The target was riboflavin kinase from Methanothermobacter thermautotrophicus, an enzyme that phosphorylates riboflavin. The site addressed by the binder, an antibody Fv, spanned helices and loops and mixed nonpolar side chains with polar and charged ones.

Target sequence: MKSGFGEGAYFITRSVYRDQFREKLGFDPFPGTLNIEVGDPEIVERIREGAPVIQGGGGFGDVLYVKALLNGVVEGAILFPLKTHHRQGCLEFVAPVNLRKTLKLRDGDTVSLDIDTSEIQE

Starting design: VH: QVQLVQSGAEVKKPGASVKVSCKAFGYTFTKYFIHWVRQAPGQGLEWVGWINSNSGDTNYAQKFQGRVTMTRDTSISTAYMELSRLRSDDTAVYYCARTDDELFDLDIWGQGTMVTVSS VL: DIQMTQSPSSVSASVGDRVTIACRASESILHALNWYQQRPGKAPQLLIYAADSLQSGVPSRFSGSGSGTDFTLTINSLQPEDFATYYCQQDHRNSYTFGGGTKLEIK

The predicted pose of the binder on its target:
């Protein structure tokens, strides 16, 4: 995994999304994302399919989201920004907390995600 | 050399506004957040808010909502904090500090700007 | 908001002494705690991040420990330059809270 500062912080602090994050995710995201590499792109696409939407505006695209639990302890969400380049096999994760400090994470560390599929539509 | 240099001391009357500047040197200004932290004489540190220097988005402590405005000018690598409707209990040293780009800790601090509010 | 309580509010000690400073969070912040040193007339400086990680350039006589709600800063073999005020600070949430500070004075 790798810090998303600059790119993740750029869009998750935007006013067009912030109220919707609070409403739909139940938290105000800490300004940074974790980029999590997943070996199987098919798993990423299955998660993405049917995910609910946070609407964009003012030149910013819609964002799909799926709630998830990181390392069994931190509740957060996977985000899929629809108007930006998306690396195959990568997930962006946001949380209400400072993930790197809370979990003492460094680039290259392995993490686990428990995906909440209850809101994914088929 | 990485540093933050702040504007000079200010003396204001109650009801006025003050705008403090914080100029960054030695790093890519838009890669880091700038926080503002104040310290009343003889007191502890109090967080005021942050600005995303890239986007201009802000997050303010609830105590300062409606009175503080943070801005930045990326062309001169400078952040600003404006506090309006000043009261005597706003007398403090105001510091800017940047976040670490990996851990979001306040690793570099400005020298502080004394703002005195007196009638 | 997460409340941070430091104790003691002040300590008198001699050069060479070992000092411990405690910090307690009102709810678990896991490892999201920083320690800052502020010398008289100066801006604060980061000492410890992520509860126990030493910032680059900080002497090894400083150490941090704890997780969850209870944290400790330890200074082994005090030096004259260590007489300062120390603050803990949580960055667990997007609301940054400092402890009230501990002033370390020379005896």
């Amino acid at each position: 995994m790798k810090s998303g500062f600059g790119e993740g912080a750029y869009f998750i602090t935007r006013s067009v999304y912030r109220d919707q994050f609070r409403e739909k995710l139940g938290f105000d995201p800490f300004p940074g994302t974790l980029n999590i590499e997943v070996g199987d792109p098919e798993i990423v696409e299955r998660i993405r399919e049917g995910a609910p939407v946070i609407q964009g505006g003012g030149g910013f695209g819609d964002v799909l989201y799926v709630k998830a639990l990181l390392n069994g302890v931190v509740e957060g969400a996977i985000l899929f920004p629809l108007k930006t380049h998306h690396r195959q096999g990568c997930l962006e994760f946001v949380a209400p907390v400072n993930l790197r400090k809370t979990l003492k994470l460094r680039d290259g560390d392995t993490v686990s995600l428990d995906i909440d599929t209850s809101e994914i539509q088929e | 050399q990485v540093q933050l240099v702040q504007s000079g001391a200010e003396v204001k009357k109650p009801g006025a506004s003050v705008k403090v500047s914080c100029k960054a040197f030695g790093y890519t200004f838009t890669k880091y957040f700038i926080h503002w932290v104040r310290q009343a004489p003889g007191q502890g540190l109090e967080w005021v808010g942050w600005i995303n220097s890239n986007s201009g988005d802000t997050n303010y402590a609830q105590k300062f909502q409606g009175r503080v405005t943070m801005t930045r000018d990326t062309s001169i690598s400078t952040a600003y904090m404006e506090l309006s409707r000043l009261r005597s209990d706003d007398t403090a040293v105001y510091y800017c500090a940047r976040t670490d780009d990996e851990l979001f800790d306040l690793d570099i601090w400005g020298q502080g700007t004394m703002v005195t509010v007196s009638s | 908001d997460i409340q941070m309580t430091q104790s003691p509010s002040s300590v008198s000690a001699s050069v060479g002494d070992r000092v411990t400073i405690a910090c307690r969070a009102s709810e678990s912040i896991l490892h999201a705690l920083n320690w800052y040193q502020q010398r008289p007339g100066k801006a604060p400086q980061l000492l410890i991040y992520a509860a126990d990680s030493l910032q680059s350039g900080v002497p090894s006589r400083f150490s941090g420990s704890g997780s969850g709600t209870d944290f400790t800063l330890t200074i082994n073999s005090l030096q004259p330059e260590d007489f300062a005020t120390y603050y803990c600070q949580q960055d667990h949430r997007n609301s940054y809270t400092f402890g009230g500070g501990t002033k370390l004075e020379i005896k």

All structures here were computed, so every effect on binding is a prediction rather than a measurement. HC and LC mark the antibody's heavy and light chain residues, and numbering runs sequentially along each chain. Each variant was built on the best design so far, called the working design.

## Variant 1: HC position 33

HC p.Phe33Asn ranked far worse than the starting design and was dropped. In CDR-H1, the phenylalanine had rested against target Phe5, Ala9 and Pro31. The variant could not be placed reliably, but a small polar amide was probably a poor substitute for a ring on this nonpolar surface.

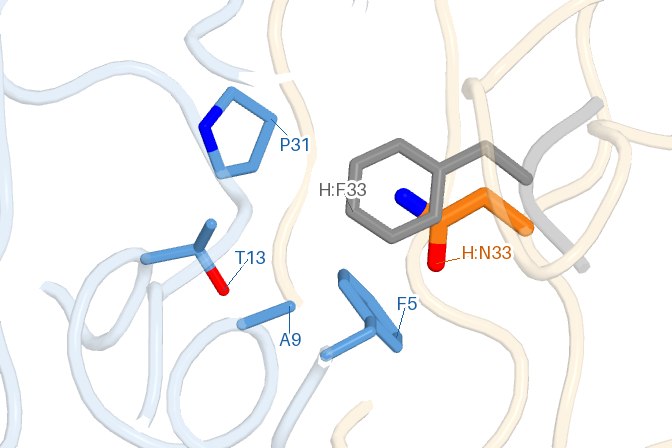
HC p.Phe33Asn, with the old side chain in gray, the new one in orange, and target Phe5, Ala9, Thr13 and Pro31 in blue. The close-ups each come from a single predicted structure, whose polar contacts are dashed; some don't hold up in repeat predictions, and the text doesn't count them.

## Variant 2: HC position 52

HC p.Asn52Leu was predicted to be neutral and was not kept. The CDR-H2 asparagine had hydrogen bonded to target Thr13 and the backbone of target Ala9, whereas leucine simply lay against that alanine. Elsewhere, HC Lys31 gained a salt bridge to target Glu7, and HC Asp57 lost its hold on target Arg14. Gains and losses may have cancelled.

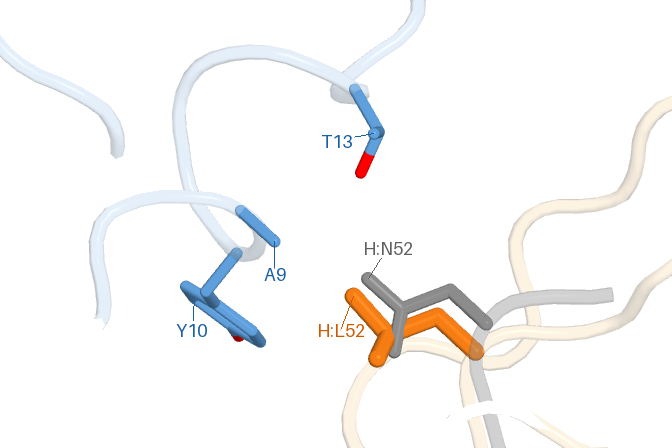
HC p.Asn52Leu beside target Ala9, Tyr10 and Thr13.

## Variant 3: HC 104 and 105, LC 31 and 94

Together, HC p.Phe104Leu, HC p.Asp105Glu, LC p.His31Gln and LC p.Asn94His came out far behind in the prediction and were discarded. HC Phe104 had covered target Phe5, Phe30 and Pro31, with LC Asn94 also meeting the proline. HC Asp105 had paired with target Lys101, and LC His31 had contacted target Thr102 and Lys104. No dependable pose emerged, and no single change could be blamed.

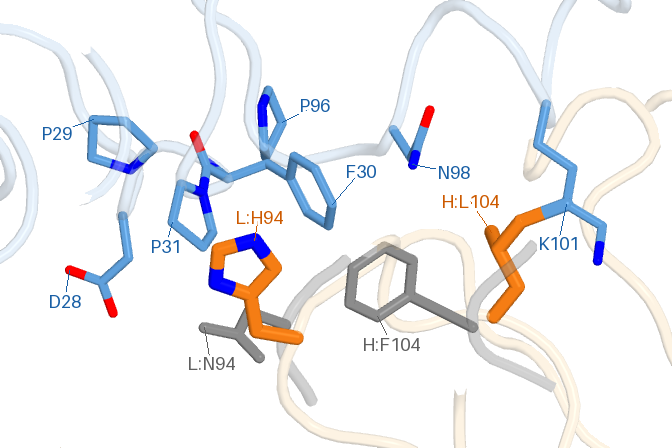
HC p.Phe104Leu and LC p.Asn94His near target Phe30, Pro31 and Lys101, with the old binder laid onto the new pose.

## Variant 4: HC position 31

Predicted affinity was lower with HC p.Lys31Val, so lysine stayed. This CDR-H1 residue had only grazed target Phe5, and the variant's placement was uncertain. The contacts did not explain the loss.

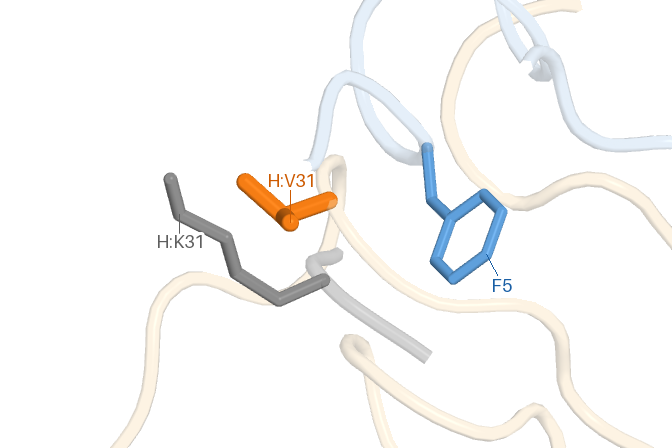
HC p.Lys31Val next to target Phe5.

## Variant 5: HC 106, LC 92, 95 and 96

The combination of HC p.Leu106Met, LC p.His92Tyr, LC p.Ser95Pro and LC p.Tyr96Phe was far inferior by the score and was set aside. In CDR-L3, LC His92 had touched target Val97 and hydrogen bonded to target Asn98 and Thr102, while LC Tyr96 had leaned on target Phe30. The other positions had made no lasting contact. Proline restricts the backbone and might have reshaped the loop, but without a trustworthy pose or separate tests, the cause remained open.

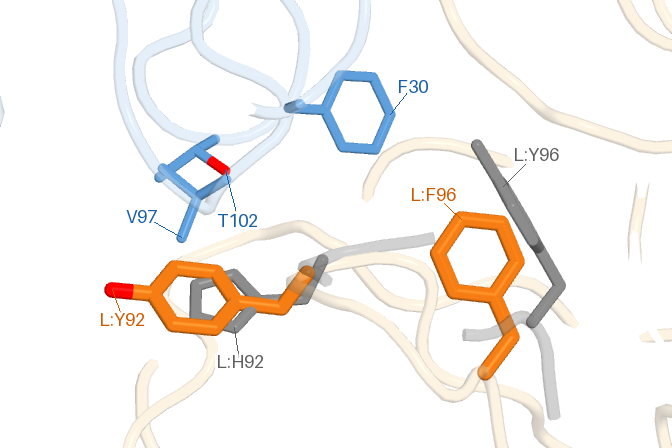
LC p.His92Tyr and LC p.Tyr96Phe with target Phe30, Val97 and Thr102.

## Variant 6: LC position 94

LC p.Asn94Phe ranked better, and this variant became the working design. The CDR-L3 asparagine had reached only target Pro31, whereas phenylalanine covered target Phe30 as well. Aromatic rings sit well against both proline and other aromatics, which plausibly explained the gain. Nearby contacts also shifted: HC Phe33 picked up target Thr13, and HC Trp50 let go of target Pro31.

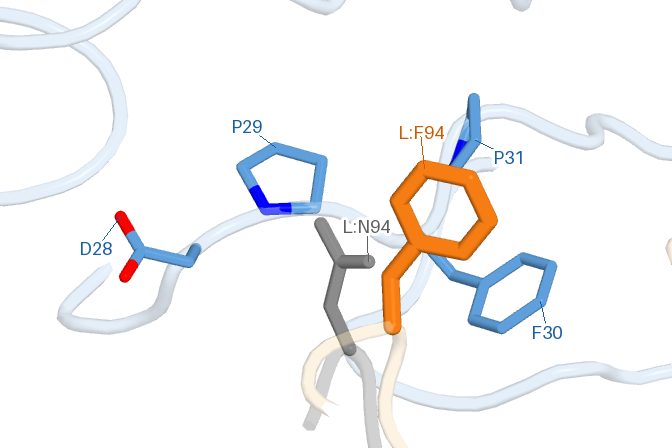
LC p.Asn94Phe alongside target Asp28, Pro29, Phe30 and Pro31.

## Variant 7: HC position 104

HC p.Phe104Leu, now made alone, was predicted to be deleterious and was rejected. The CDR-H3 ring had lain across target Phe30, Pro31 and Gly32. The new contacts could not be established, but since leucine is also hydrophobic, the result suggested that the ring's size or flat shape mattered.

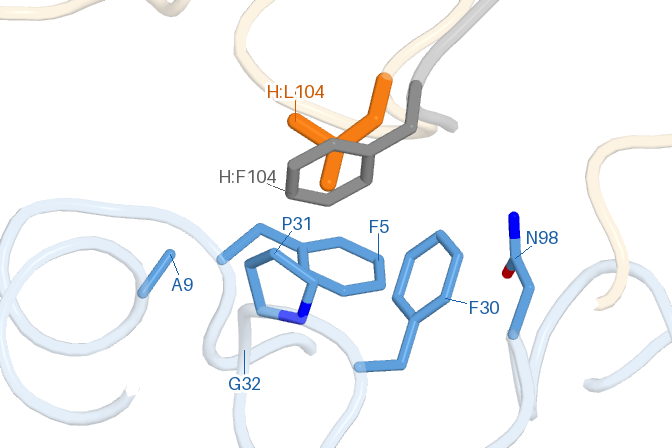
HC p.Phe104Leu among target residues including Phe30, Pro31 and Gly32.

## Variant 8: HC position 54

HC p.Asn54Asp came out slightly ahead in the prediction and was carried forward. Asparagine in CDR-H2 had rested on target Tyr10, which aspartate merely brushed, so direct contacts did not account for the small gain. A negative charge near target Arg14 may have helped.

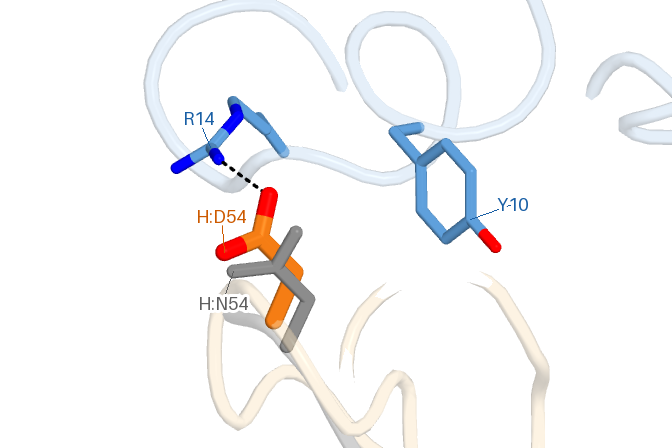
HC p.Asn54Asp with target Tyr10 and Arg14.

## Variant 9: HC 52 and 105, LC 30 and 92

With HC p.Asn52Leu, HC p.Asp105Asn, LC p.Leu30Phe and LC p.His92Tyr, predicted affinity was much higher, and all four entered the working design. HC Leu52 traded a hydrogen bond to target Thr13 for packing against target Tyr10. HC Asn105 held target Lys101 by a hydrogen bond in place of a salt bridge. LC Phe30, like the leucine before it, sat on target Thr102. LC Tyr92 lost histidine's hydrogen bond to that threonine, but still covered target Val97 and Thr102 and kept the backbone bond to target Asn98.

Replacing exposed polar interactions, which compete with water, by nonpolar packing may have paid off. No change could take the credit alone: HC Leu52 had been neutral in variant 2, and LC Tyr92 had belonged to the poorly ranked variant 5.

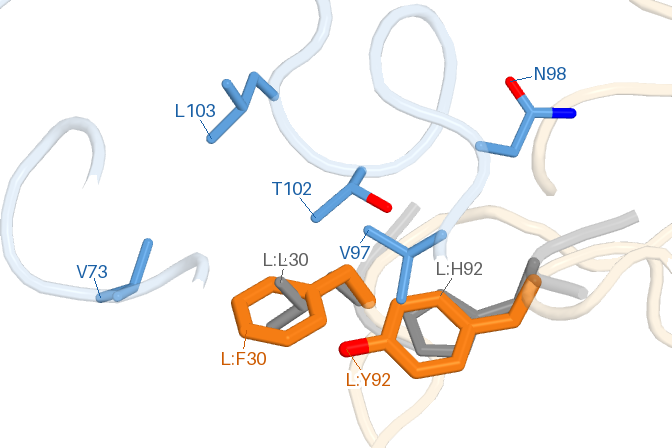
LC p.His92Tyr and LC p.Leu30Phe near target Val73, Val97, Asn98 and Thr102.

## Variant 10: LC position 91

LC p.Asp91Trp was predicted to be strongly deleterious and was dropped. The CDR-L3 aspartate had formed a salt bridge with target Lys101 and, through its backbone, a hydrogen bond to target Asn98. Modelling found no convincing arrangement for the variant. Tryptophan removed a countercharge for the lysine and probably crowded its surroundings.

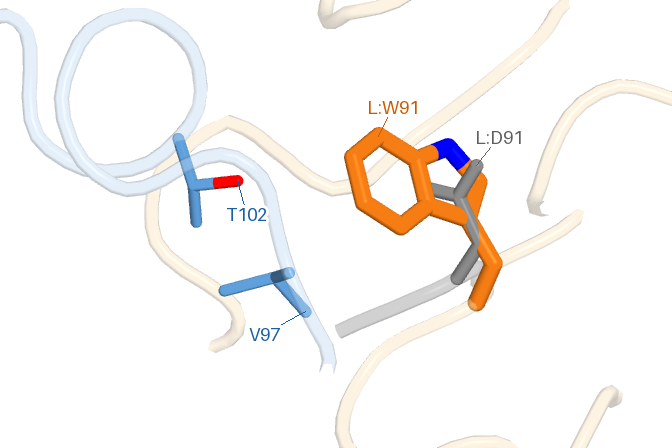
LC p.Asp91Trp with target Val97 and Thr102, the old binder superimposed on the new pose.

## Variant 11: LC position 93

LC p.Arg93Asn ranked worse, leaving the working design unchanged. The CDR-L3 arginine had skimmed target Phe30, Pro96 and Val97, and asparagine skimmed the same residues except the valine. LC Ala32 lost contact with target Lys101, yet HC Ser55 and HC Asp57 gained polar interactions with target Arg14. These mixed shifts offered no clear explanation.

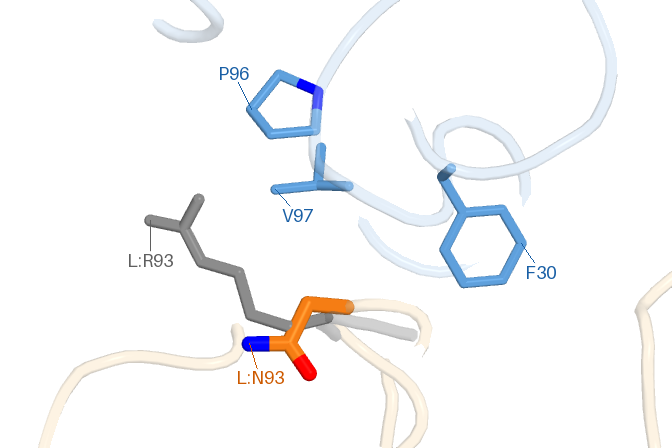
LC p.Arg93Asn beside target Phe30, Pro96 and Val97.

## Variant 12: HC position 57

HC p.Asp57Glu came out about level in the prediction and was not adopted. The CDR-H2 aspartate had lain against target Arg14 and bonded to the backbone of target Ser15. The longer glutamate kept these contacts, adding a hydrogen bond to the serine's side chain and a salt bridge to target Arg18. The cost of desolvating and ordering a flexible side chain may have offset them.

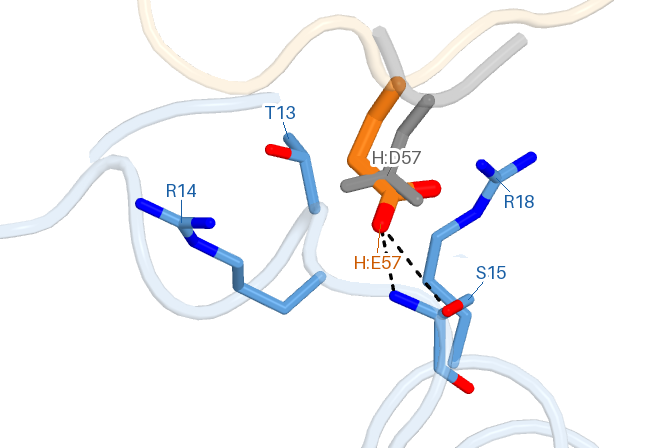
HC p.Asp57Glu with target Thr13, Arg14, Ser15 and Arg18.

## Variant 13: HC 31 and 103, LC 52 and 93

HC p.Lys31Ile, HC p.Leu103Trp, LC p.Asp52Trp and LC p.Arg93Val were jointly predicted to be neutral and were not retained. HC Trp103 still lay against target Arg100 and Lys101 but lacked leucine's backbone bond to target Asn98. In CDR-L2, LC Trp52 replaced a salt bridge to target Lys104 with packing. HC Ile31 and LC Val93 stayed marginal, like their predecessors. Large rings against long basic side chains may have compensated for the lost bonds, though opposing effects could have been hidden.

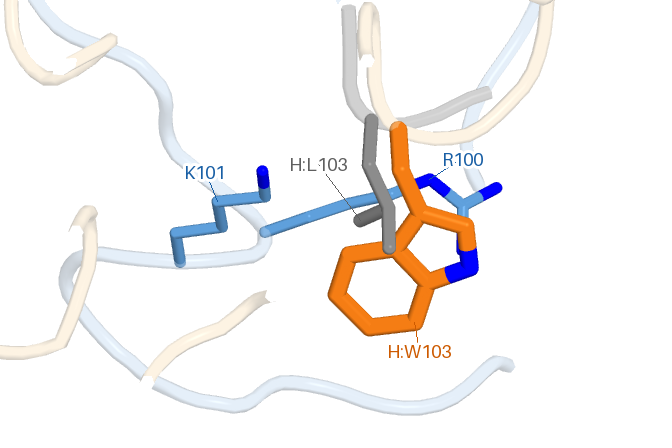
HC p.Leu103Trp next to target Arg100 and Lys101.

## Variant 14: LC position 92

LC p.Tyr92Leu was inferior by the score, so tyrosine remained. Leucine preserved the contact with target Val97 and the backbone bond to target Asn98, but no longer reached target Thr102. Both histidine and tyrosine had spanned the valine and threonine, suggesting that a ring fitted this surface better.

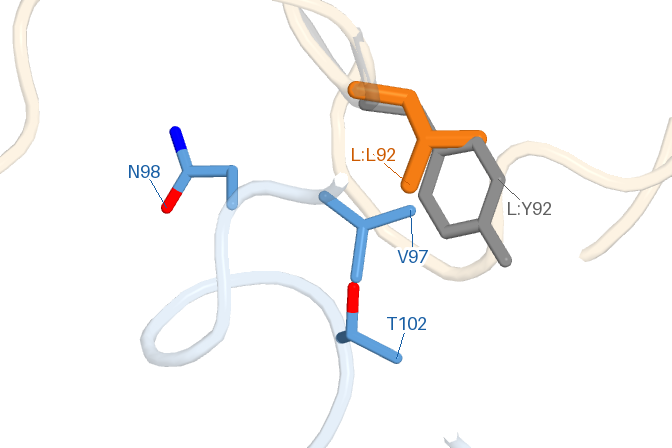
LC p.Tyr92Leu with target Val97, Asn98 and Thr102.

## Variant 15: LC 50, 92, 94 and 96

LC p.Ala50Tyr, LC p.Tyr92Ser, LC p.Phe94Ala and LC p.Tyr96Phe together ranked far worse and were discarded. LC Tyr50 extended alanine's contact with target Lys101 to target Arg100 and Lys104. However, LC Ser92 kept only the backbone bond to target Asn98, and LC Ala94 scarcely reached target Phe30 and Pro31. LC position 96 remained peripheral. Losing the rings at LC 92 and 94 was a likely cause, consistent with variants 6 and 14 but not isolated here.

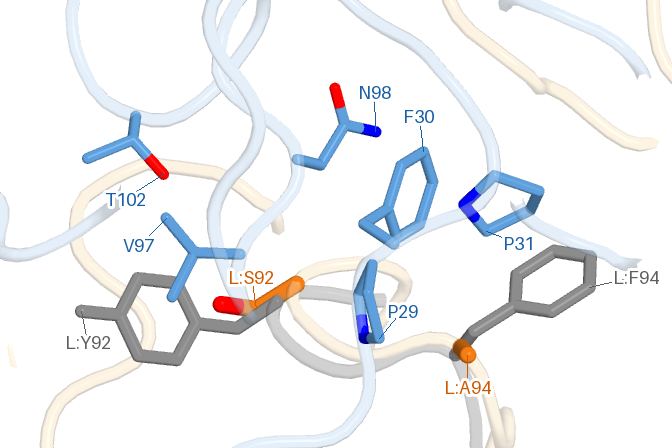
LC p.Tyr92Ser and LC p.Phe94Ala near target Phe30, Pro31, Val97, Asn98 and Thr102.

## The resulting design and its lessons

Variant 9 was the best design overall: VH: QVQLVQSGAEVKKPGASVKVSCKAFGYTFTKYFIHWVRQAPGQGLEWVGWILSDSGDTNYAQKFQGRVTMTRDTSISTAYMELSRLRSDDTAVYYCARTDDELFNLDIWGQGTMVTVSS VL: DIQMTQSPSSVSASVGDRVTIACRASESIFHALNWYQQRPGKAPQLLIYAADSLQSGVPSRFSGSGSGTDFTLTINSLQPEDFATYYCQQDYRFSYTFGGGTKLEIK

It carried HC p.Asn52Leu, HC p.Asn54Asp, HC p.Asp105Asn, LC p.Leu30Phe, LC p.His92Tyr and LC p.Asn94Phe. Its predicted affinity was far higher than that of the starting design, and its interface was modelled with moderate confidence.

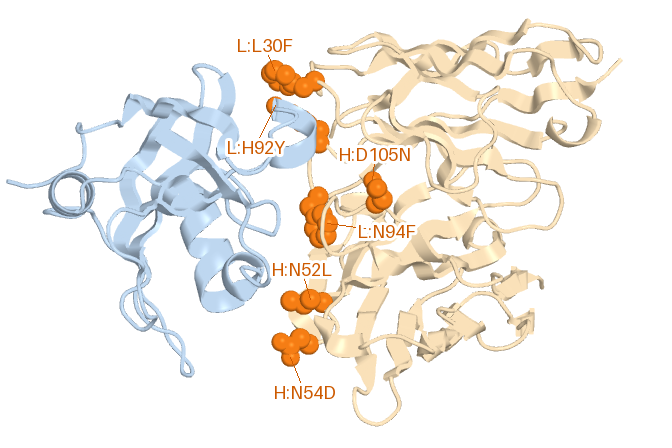
The whole final complex, with the target in pale blue, the binder in pale orange and side chains that differ from the start as orange spheres.

The predictions favored aromatic rings at HC 33, HC 104 and LC 94 around target Phe30 and Pro31, and another at LC 92 across target Val97 and Thr102. They favored compact polar partners for target Lys101, with aspartate at LC 91 accompanied by asparagines at LC 34 and HC 105. Aspartate was mildly preferred at HC 54, where it paired with target Arg14 in the final model. They gave no reward for extra polar contacts at HC 57, and they argued against shrinking the rings, putting tryptophan at LC 91, or assuming that lightly engaged residues such as HC Lys31 and LC Arg93 could be replaced freely.